# Shaping a nanobody against a bacterial cyclase

An arginine stands out on one helix of the target, a bacterial cyclase, offering both a positive charge and a long side chain to lie against. It shares the site with methionines, other hydrophobic residues and several acidic ones.

Target sequence: MYRIIVTAEVEDAKKWEKGFRTHGDLFRDQTITALHFTVTKQNEACLYIECDDADTYFKLMDSDATAKAMKFDGVKRETVKIYQLDKVFDL

Starting nanobody sequence: EVQLVESGGGLVQAGGSLGLSCSASGLAFSSFSWGWYRQAPGKQREFVARIDILGNTDYADTVKGRFTISRDNAKNTVYLQMNSLKPEDTAVYYCSSRLFGDDLYWGQGTLVTVSS

Here is the predicted structure of the unmutated complex.
């Protein structure tokens, strides 16, 4: 189980979400098993992602299909940040 | 503004070694894959090496075992160590930032000349 945060600026929040919700097959191919997200009125997207295989996830994130999806959704690709959550605070 | 700046090019004799650097600014360096390409005079630009976000590497067959790509996320820098250099390695070397299948940004290039 790997937990990943992705943040980015998008051109338009409504356009981005409309396109984003069409990529279910791509996300399953990326080994994503859970996906929670928000996009703000300030055009900021934040995703929380769980996957079983980080190597496959990052390999497929470096694919033509992913590049096309991000272009279609209007992601400002230079703004992308990726965080691998590797620390635990036990409550 | 994204900027990629290569350095370390120069003249070296065959069999020698040379280290290239590419310093990046204007993007979150650790969130990108990085690559090195080269272009000899009158030739098409060709792939040399790439390193992904996890540190996995890939090399052109012509440089395997001689060249090593690495990254230092703390310094926002990608490196290409070139050993056992041959005259055929003479080219302008470019670094690139990659995001998800696309080379988004390129440096201006640094010239490497390998003399016999």
């Amino acid at each position: 189980m790997y937990r990943i945060i992705v943040t980015a600026e998008v051109e338009d929040a409504k356009k981005w979400e409309k396109g984003f919700r069409t990529h279910g097959d791509l996300f399953r191919d990326q080994t994503i098993t859970a996906l929670h997200f928000t996009v703000t009125k300030q055009n900021e997207a934040c995703l929380y992602i769980e996957c079983d295989d980080a190597d496959t996830y990052f390999k497929l994130m470096d694919s033509d299909a992913t590049a096309k999806a991000m272009k279609f959704d209007g992601v400002k690709r230079e703004t992308v940040k990726i965080y691998q959550l590797d620390k635990v605070f036990d409550l | 503004e994204v900027q990629l700046v290569e350095s370390g090019g120069g003249l070296v004799q065959a069999g020698g070694s040379l280290g290239l650097s590419c310093s990046a600014s204007g993007l979150a360096f650790s969130s990108f894959s990085w690559g090195w390409y080269r272009q000899a005079p009158g030739k098409q630009r060709e792939f040399v090496a790439r390193i992904d976000i996890l540190g996995n590497t890939d090399y052109a067959d012509t440089v395997k075992g001689r060249f090593t790509i690495s990254r230092d996320n703390a310094k926002n820098t990608v490196y290409l160590q070139m050993n056992s250099l041959k005259p055929e390695d003479t080219a302008v070397y470019y670094c690139s930032s990659r995001l998800f299948g696309d080379d988004l940004y390129w440096g201006q290039g640094t010239l490497v000349t390998v003399s016999s």

Every structure and binding effect described here is a computational prediction, not a measurement. Residues are numbered sequentially along each chain, without an antibody numbering scheme.

The starting binder uses all three of its binding loops. CDR1 meets target E78, K81 and I82, CDR2 covers the helix around target F58, and CDR3 reaches the arginine, R77, along with target M61 and M70. Each variant is built on, and compared with, the best design so far, called the template.

## S31K

Does the S31K variant lose predicted affinity for the target? Yes, a great deal. In the template, this CDR1 serine sits against target K81 and I82 and hydrogen-bonds to the backbone of I82. With lysine, the binder has no reliable modelled placement. A long, positive side chain may crowd the strand or be repelled by target K81. Serine stays.

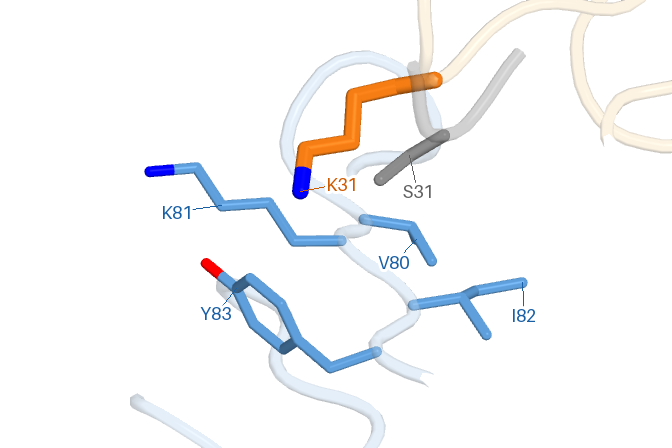
S31K beside target V80, K81, I82 and Y83, with the old side chain in gray, the new one in orange and target residues in blue. Here and below, any dashes link polar atoms that lie close in one sampled model; some don't hold up in repeat predictions, and the text doesn't count them.

## D102Y

Which direction does predicted binding move with D102Y? Downward. Binder D102, in CDR3, lies against target R77 and forms a salt bridge with it. The tyrosine variant cannot be placed with confidence, so its contacts are unknown, but a neutral ring cannot supply that charge pairing. The template keeps aspartate.

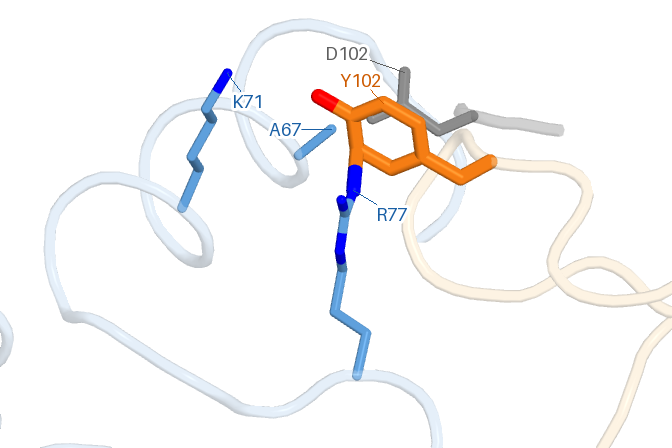
D102Y near target A67, K71 and R77.

## L99K

Does L99K compromise modelled recognition of the target? Yes, severely. The CDR3 leucine rests on target R77 and V80, while the lysine variant settles into no dependable arrangement. Trading a hydrophobic contact for a positive charge beside an arginine is a likely cause. Leucine is retained.

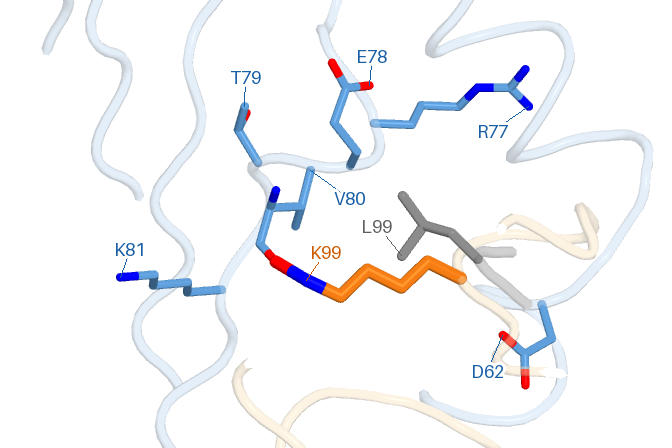
L99K with target D62 and the stretch from R77 to K81.

## W34Y

Does W34Y compromise computed binding relative to the template? No, it is an improvement. Neither tryptophan nor tyrosine at this CDR1 position keeps a steady contact with the target, so the contacts do not explain the gain. The smaller ring might alter how the binder's own loops are supported. Y34 joins the template.

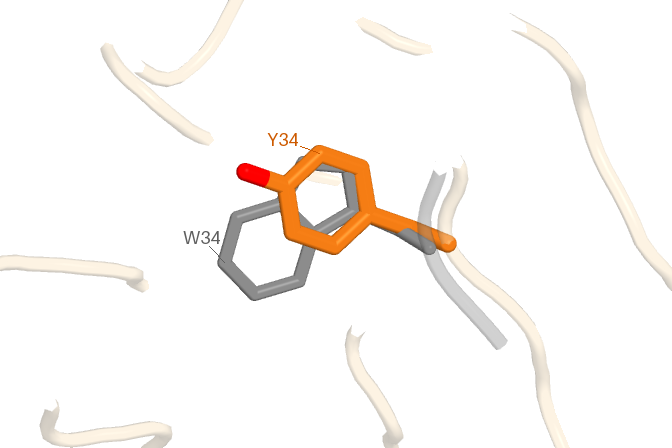
W34Y, with no target residue close enough to be drawn.

## F100I

Is the F100I variant expected to lose affinity? Yes, predicted affinity falls. Binder F100, in CDR3, nestles among target M61, M70, R77, V80 and I82. Isoleucine keeps M61, M70 and R77, including a backbone hydrogen bond to the arginine, but touches T66 and A67 in place of V80 and I82. Hydrophobic character alone seems insufficient, since the larger ring spans from the helical residues to the strand. F100 stays.

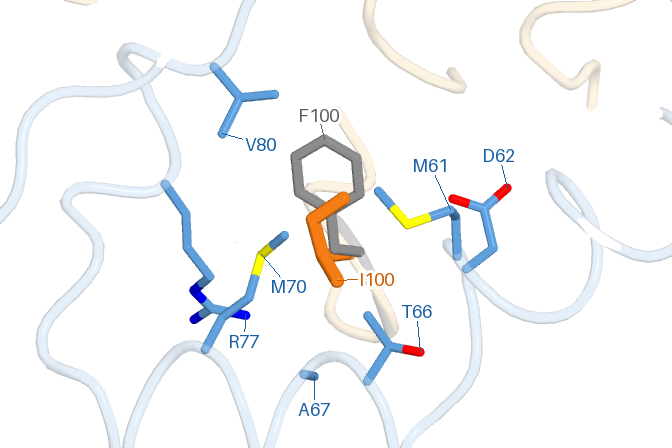
F100I among target M61, T66, A67, M70, R77 and V80.

## F32L

Which way does computed binding move with F32L? Sharply downward. This CDR1 phenylalanine lies against target E78, and the leucine variant yields no trustworthy bound structure. A broad, flat ring may provide a surface, or a support for the loop, that a branched side chain cannot. The template is unchanged.

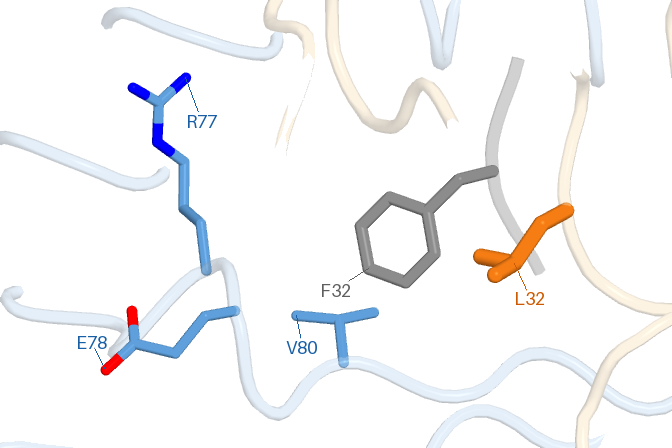
F32L beside target R77, E78 and V80.

## I53V

Does I53V compromise recognition of the target? No, predicted recognition improves. This CDR2 residue touches target F58 both before and after losing a carbon. The new contact appears elsewhere, as binder F32 now reaches target V80. Trimming the side chain may let the neighbouring loop settle closer. V53 is carried forward with Y34.

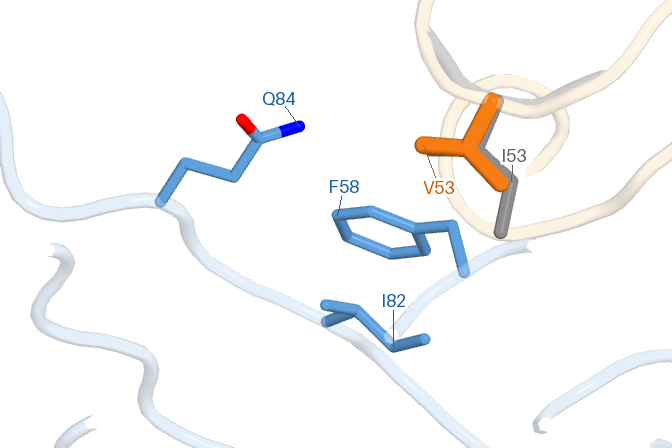
I53V near target F58, I82 and Q84.

## F32Y and F100R

Do F32Y and F100R together compromise predicted binding relative to the template? Yes, heavily. Binder Y32 keeps the contact with target E78 and hydrogen-bonds to the backbone of R77, E78 and V80, but gives up the packing against V80. Binder R100 still lies along target M61, M70 and R77, exchanges V80 for I82, and adds a main-chain hydrogen bond with A67.

Extra hydrogen bonds need not repay the cost of taking polar groups out of water, and a charge among methionines is probably expensive. Neither substitution is tried alone, however, so the loss cannot be assigned to one. Both are dropped.

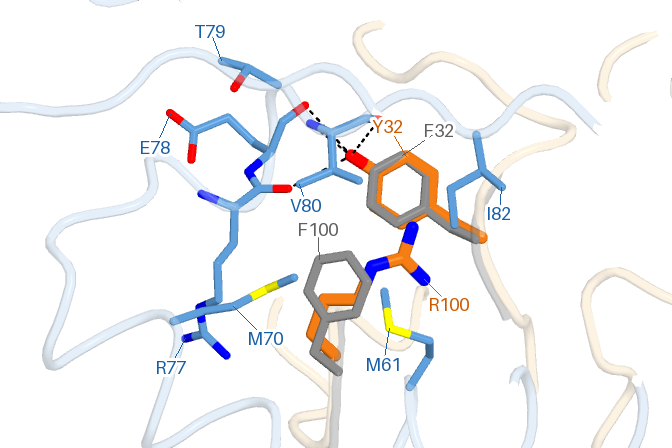
F32Y and F100R with target M61, M70, R77, E78, V80 and I82.

## S31Y

Does the S31Y variant lose modelled affinity? Yes, by a wide margin. Serine's close fit against target K81 and I82 gives way to a binder whose position is uncertain. Neutral tyrosine fares poorly just as lysine does, which suggests that bulk is a problem here even without charge. S31 remains.

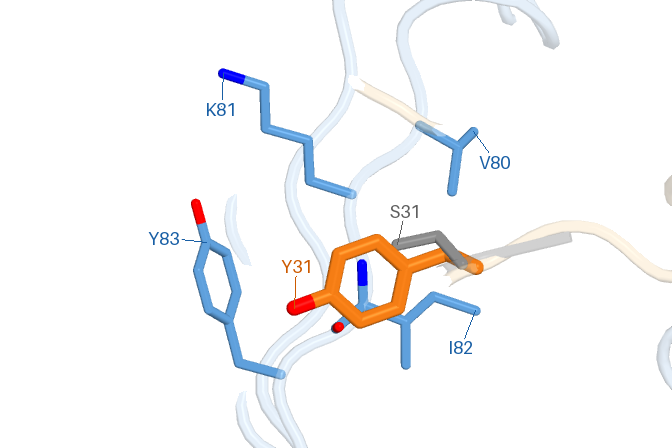
S31Y, with the variant laid onto the earlier design's pose, beside target V80, K81, I82 and Y83.

## L54I and L104G

Which direction does predicted binding move with L54I and L104G? Upward. In CDR2, isoleucine covers target A54, D55 and F58, as leucine does. In CDR3, position 104 has no lasting target contact in either the template or the variant.

The interface changes elsewhere. Target D62 gains a salt bridge with binder R98 and a hydrogen bond with the backbone of binder G101, while losing its hydrogen bond with binder S33. Binder D102 also escapes the nearby like charge of target D64. A flexible glycine may let CDR3 rearrange, but the two substitutions are not separated, so neither can take the credit. Both enter the template.

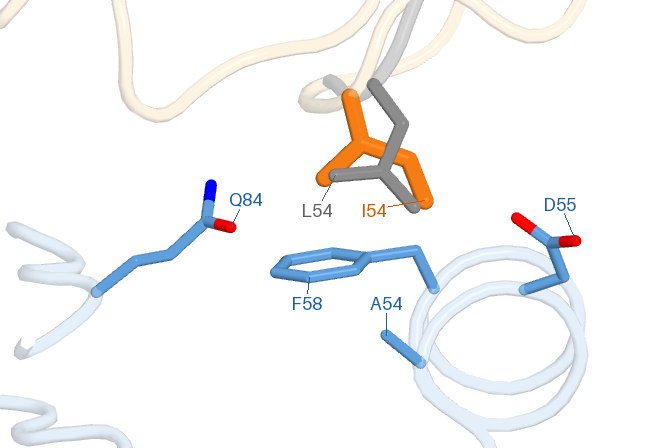
L54I beside target A54, D55, F58 and Q84.

## S31T

Does S31T compromise computed recognition of the target? Yes, greatly. Threonine preserves the contacts with target K81 and I82, including the hydrogen bond, and also touches V80. Elsewhere, binder I54 loses target A54, binder R98 no longer lies against target D62, and binder S33 bonds to D62 again. One added methyl group may be enough to shift the binder. With lysine and tyrosine, this points to a tight size limit, and serine is kept.

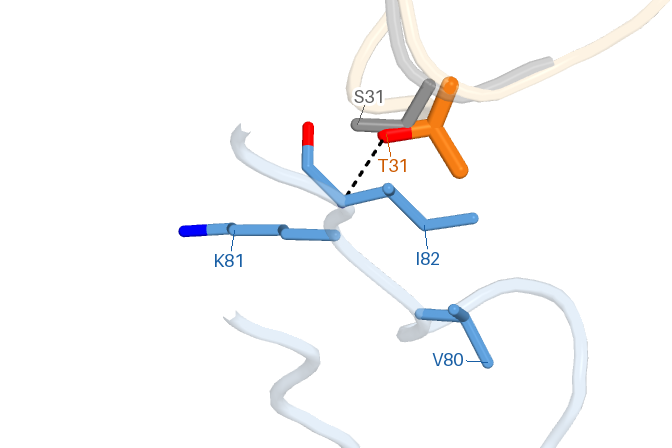
S31T against target V80, K81 and I82.

## R98K

Does R98K compromise predicted binding relative to the template? No, it roughly matches it. The CDR3 arginine forms a salt bridge with target D62, whereas lysine only grazes that residue. D62 also trades its hydrogen bond with binder G101 for one with binder S33. Either this exchange compensates or the salt bridge contributes little. With no clear gain, R98 stays.

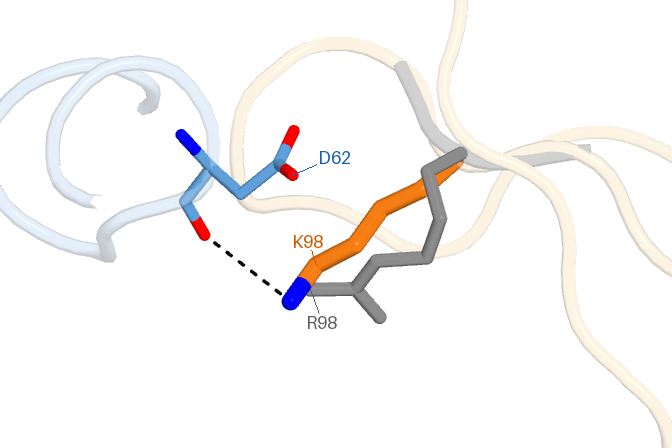
R98K next to target D62.

## Y105I

Does the Y105I variant lose affinity for the target? Yes, it is predicted to. In the template, this CDR3 tyrosine just brushes target E78, and isoleucine makes no persistent contact. Binder L99 also loses its packing against target R77, and binder R98 its salt bridge with target D62. Since R98K gives up that bridge at little cost, a broader disturbance of the loop seems the likelier explanation. Tyrosine is retained.

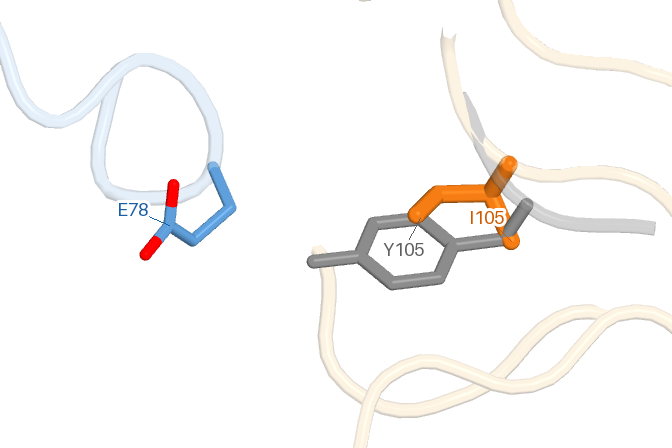
Y105I near target E78.

## D102I

Which way does modelled binding move with D102I? Steeply downward. By now, binder D102 forms salt bridges with target K71 and R77. Isoleucine loses them and rests on target D64 instead. Other CDR3 contacts shift too: R98 switches from target D62 to D64, L99 meets target E78, and F100 loses its packing against target R77. The aspartate appears to anchor the loop, and it stays.

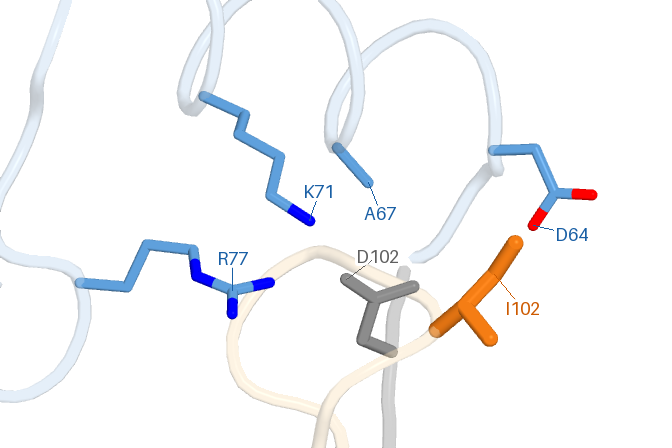
D102I among target D64, A67, K71 and R77.

## D102N

Does D102N compromise recognition of the target? Yes, predicted recognition weakens. Asparagine has nearly the shape of aspartate but no charge. It loses the salt bridges with target K71 and R77 and only skims D64, while binder R98 comes away from target D62 and binder F100 no longer lies against R77. Together with the tyrosine and isoleucine variants, this suggests that the negative charge itself matters. D102 is kept.

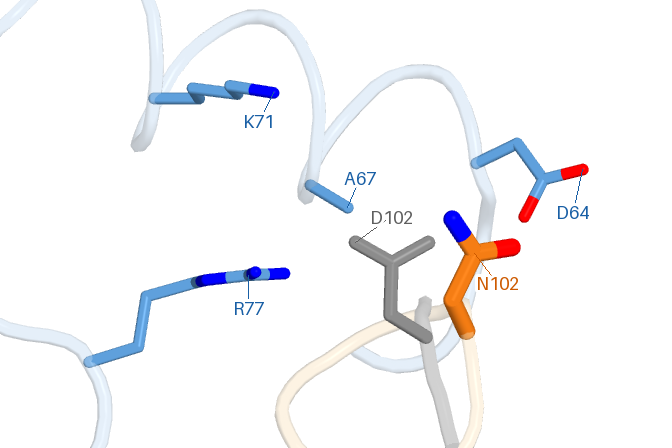
D102N among target D64, A67, K71 and R77.

## F32M and L99I

Do F32M and L99I compromise computed binding relative to the template? Yes, severely. In the template, binder F32 covers target E78 and V80, while binder L99 lies against target R77 and makes a backbone hydrogen bond to it. Both replacements are hydrophobic, yet no reliable complex emerges. Losing the ring would fit the F32L result, but the branching of isoleucine near the backbone may also matter. Neither substitution is adopted.

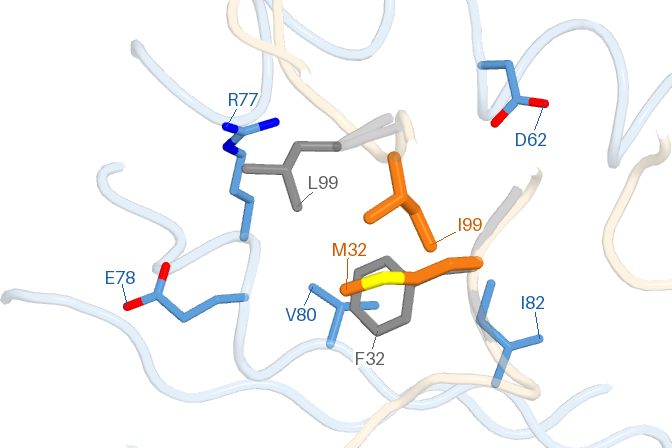
F32M and L99I with target D62, R77, E78, V80 and I82.

## The resulting design

The best design overall carries W34Y, I53V, L54I and L104G. It is predicted to bind far better than the starting nanobody, and its interface is modelled with confidence.

Final sequence: EVQLVESGGGLVQAGGSLGLSCSASGLAFSSFSYGWYRQAPGKQREFVARIDVIGNTDYADTVKGRFTISRDNAKNTVYLQMNSLKPEDTAVYYCSSRLFGDDGYWGQGTLVTVSS

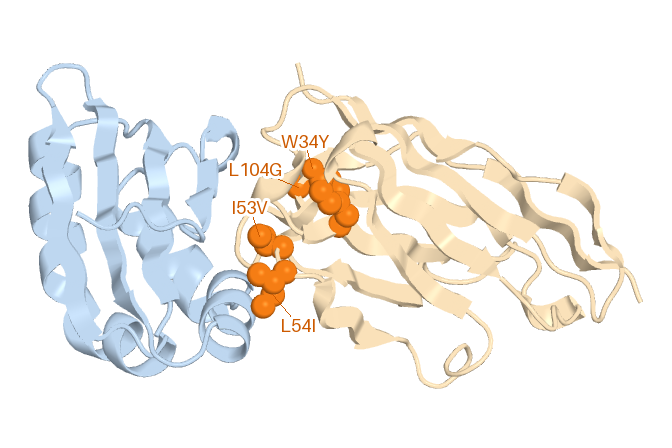
The whole final complex, with the target in pale blue, the binder in pale orange and the side chains that differ from the start as orange spheres.

## What this target wants from a binder

The predictions favor a CDR3 that complements target R77 and its surroundings. That means a phenylalanine at binder position 100 to span target M61, M70, V80 and I82, a leucine at 99 to lie along R77, and a negative charge at 102 to pair with K71 and R77. Binder position 98 accepts arginine or lysine, while tyrosine is preferred to isoleucine at 105.

In CDR1, they favor a small serine at 31, bonded to the backbone of target I82, and a phenylalanine at 32 against target E78 and V80. In CDR2, compact branched hydrophobic residues at 53 and 54 suit the surface around target F58.

The models argue against extra bulk at binder position 31, an aliphatic replacement for the rings at 32 or 100, a positive charge at 99, and a neutral residue at 102. The predicted gains come from leaving those positions alone, making conservative changes in CDR2, and altering residues just outside direct contact.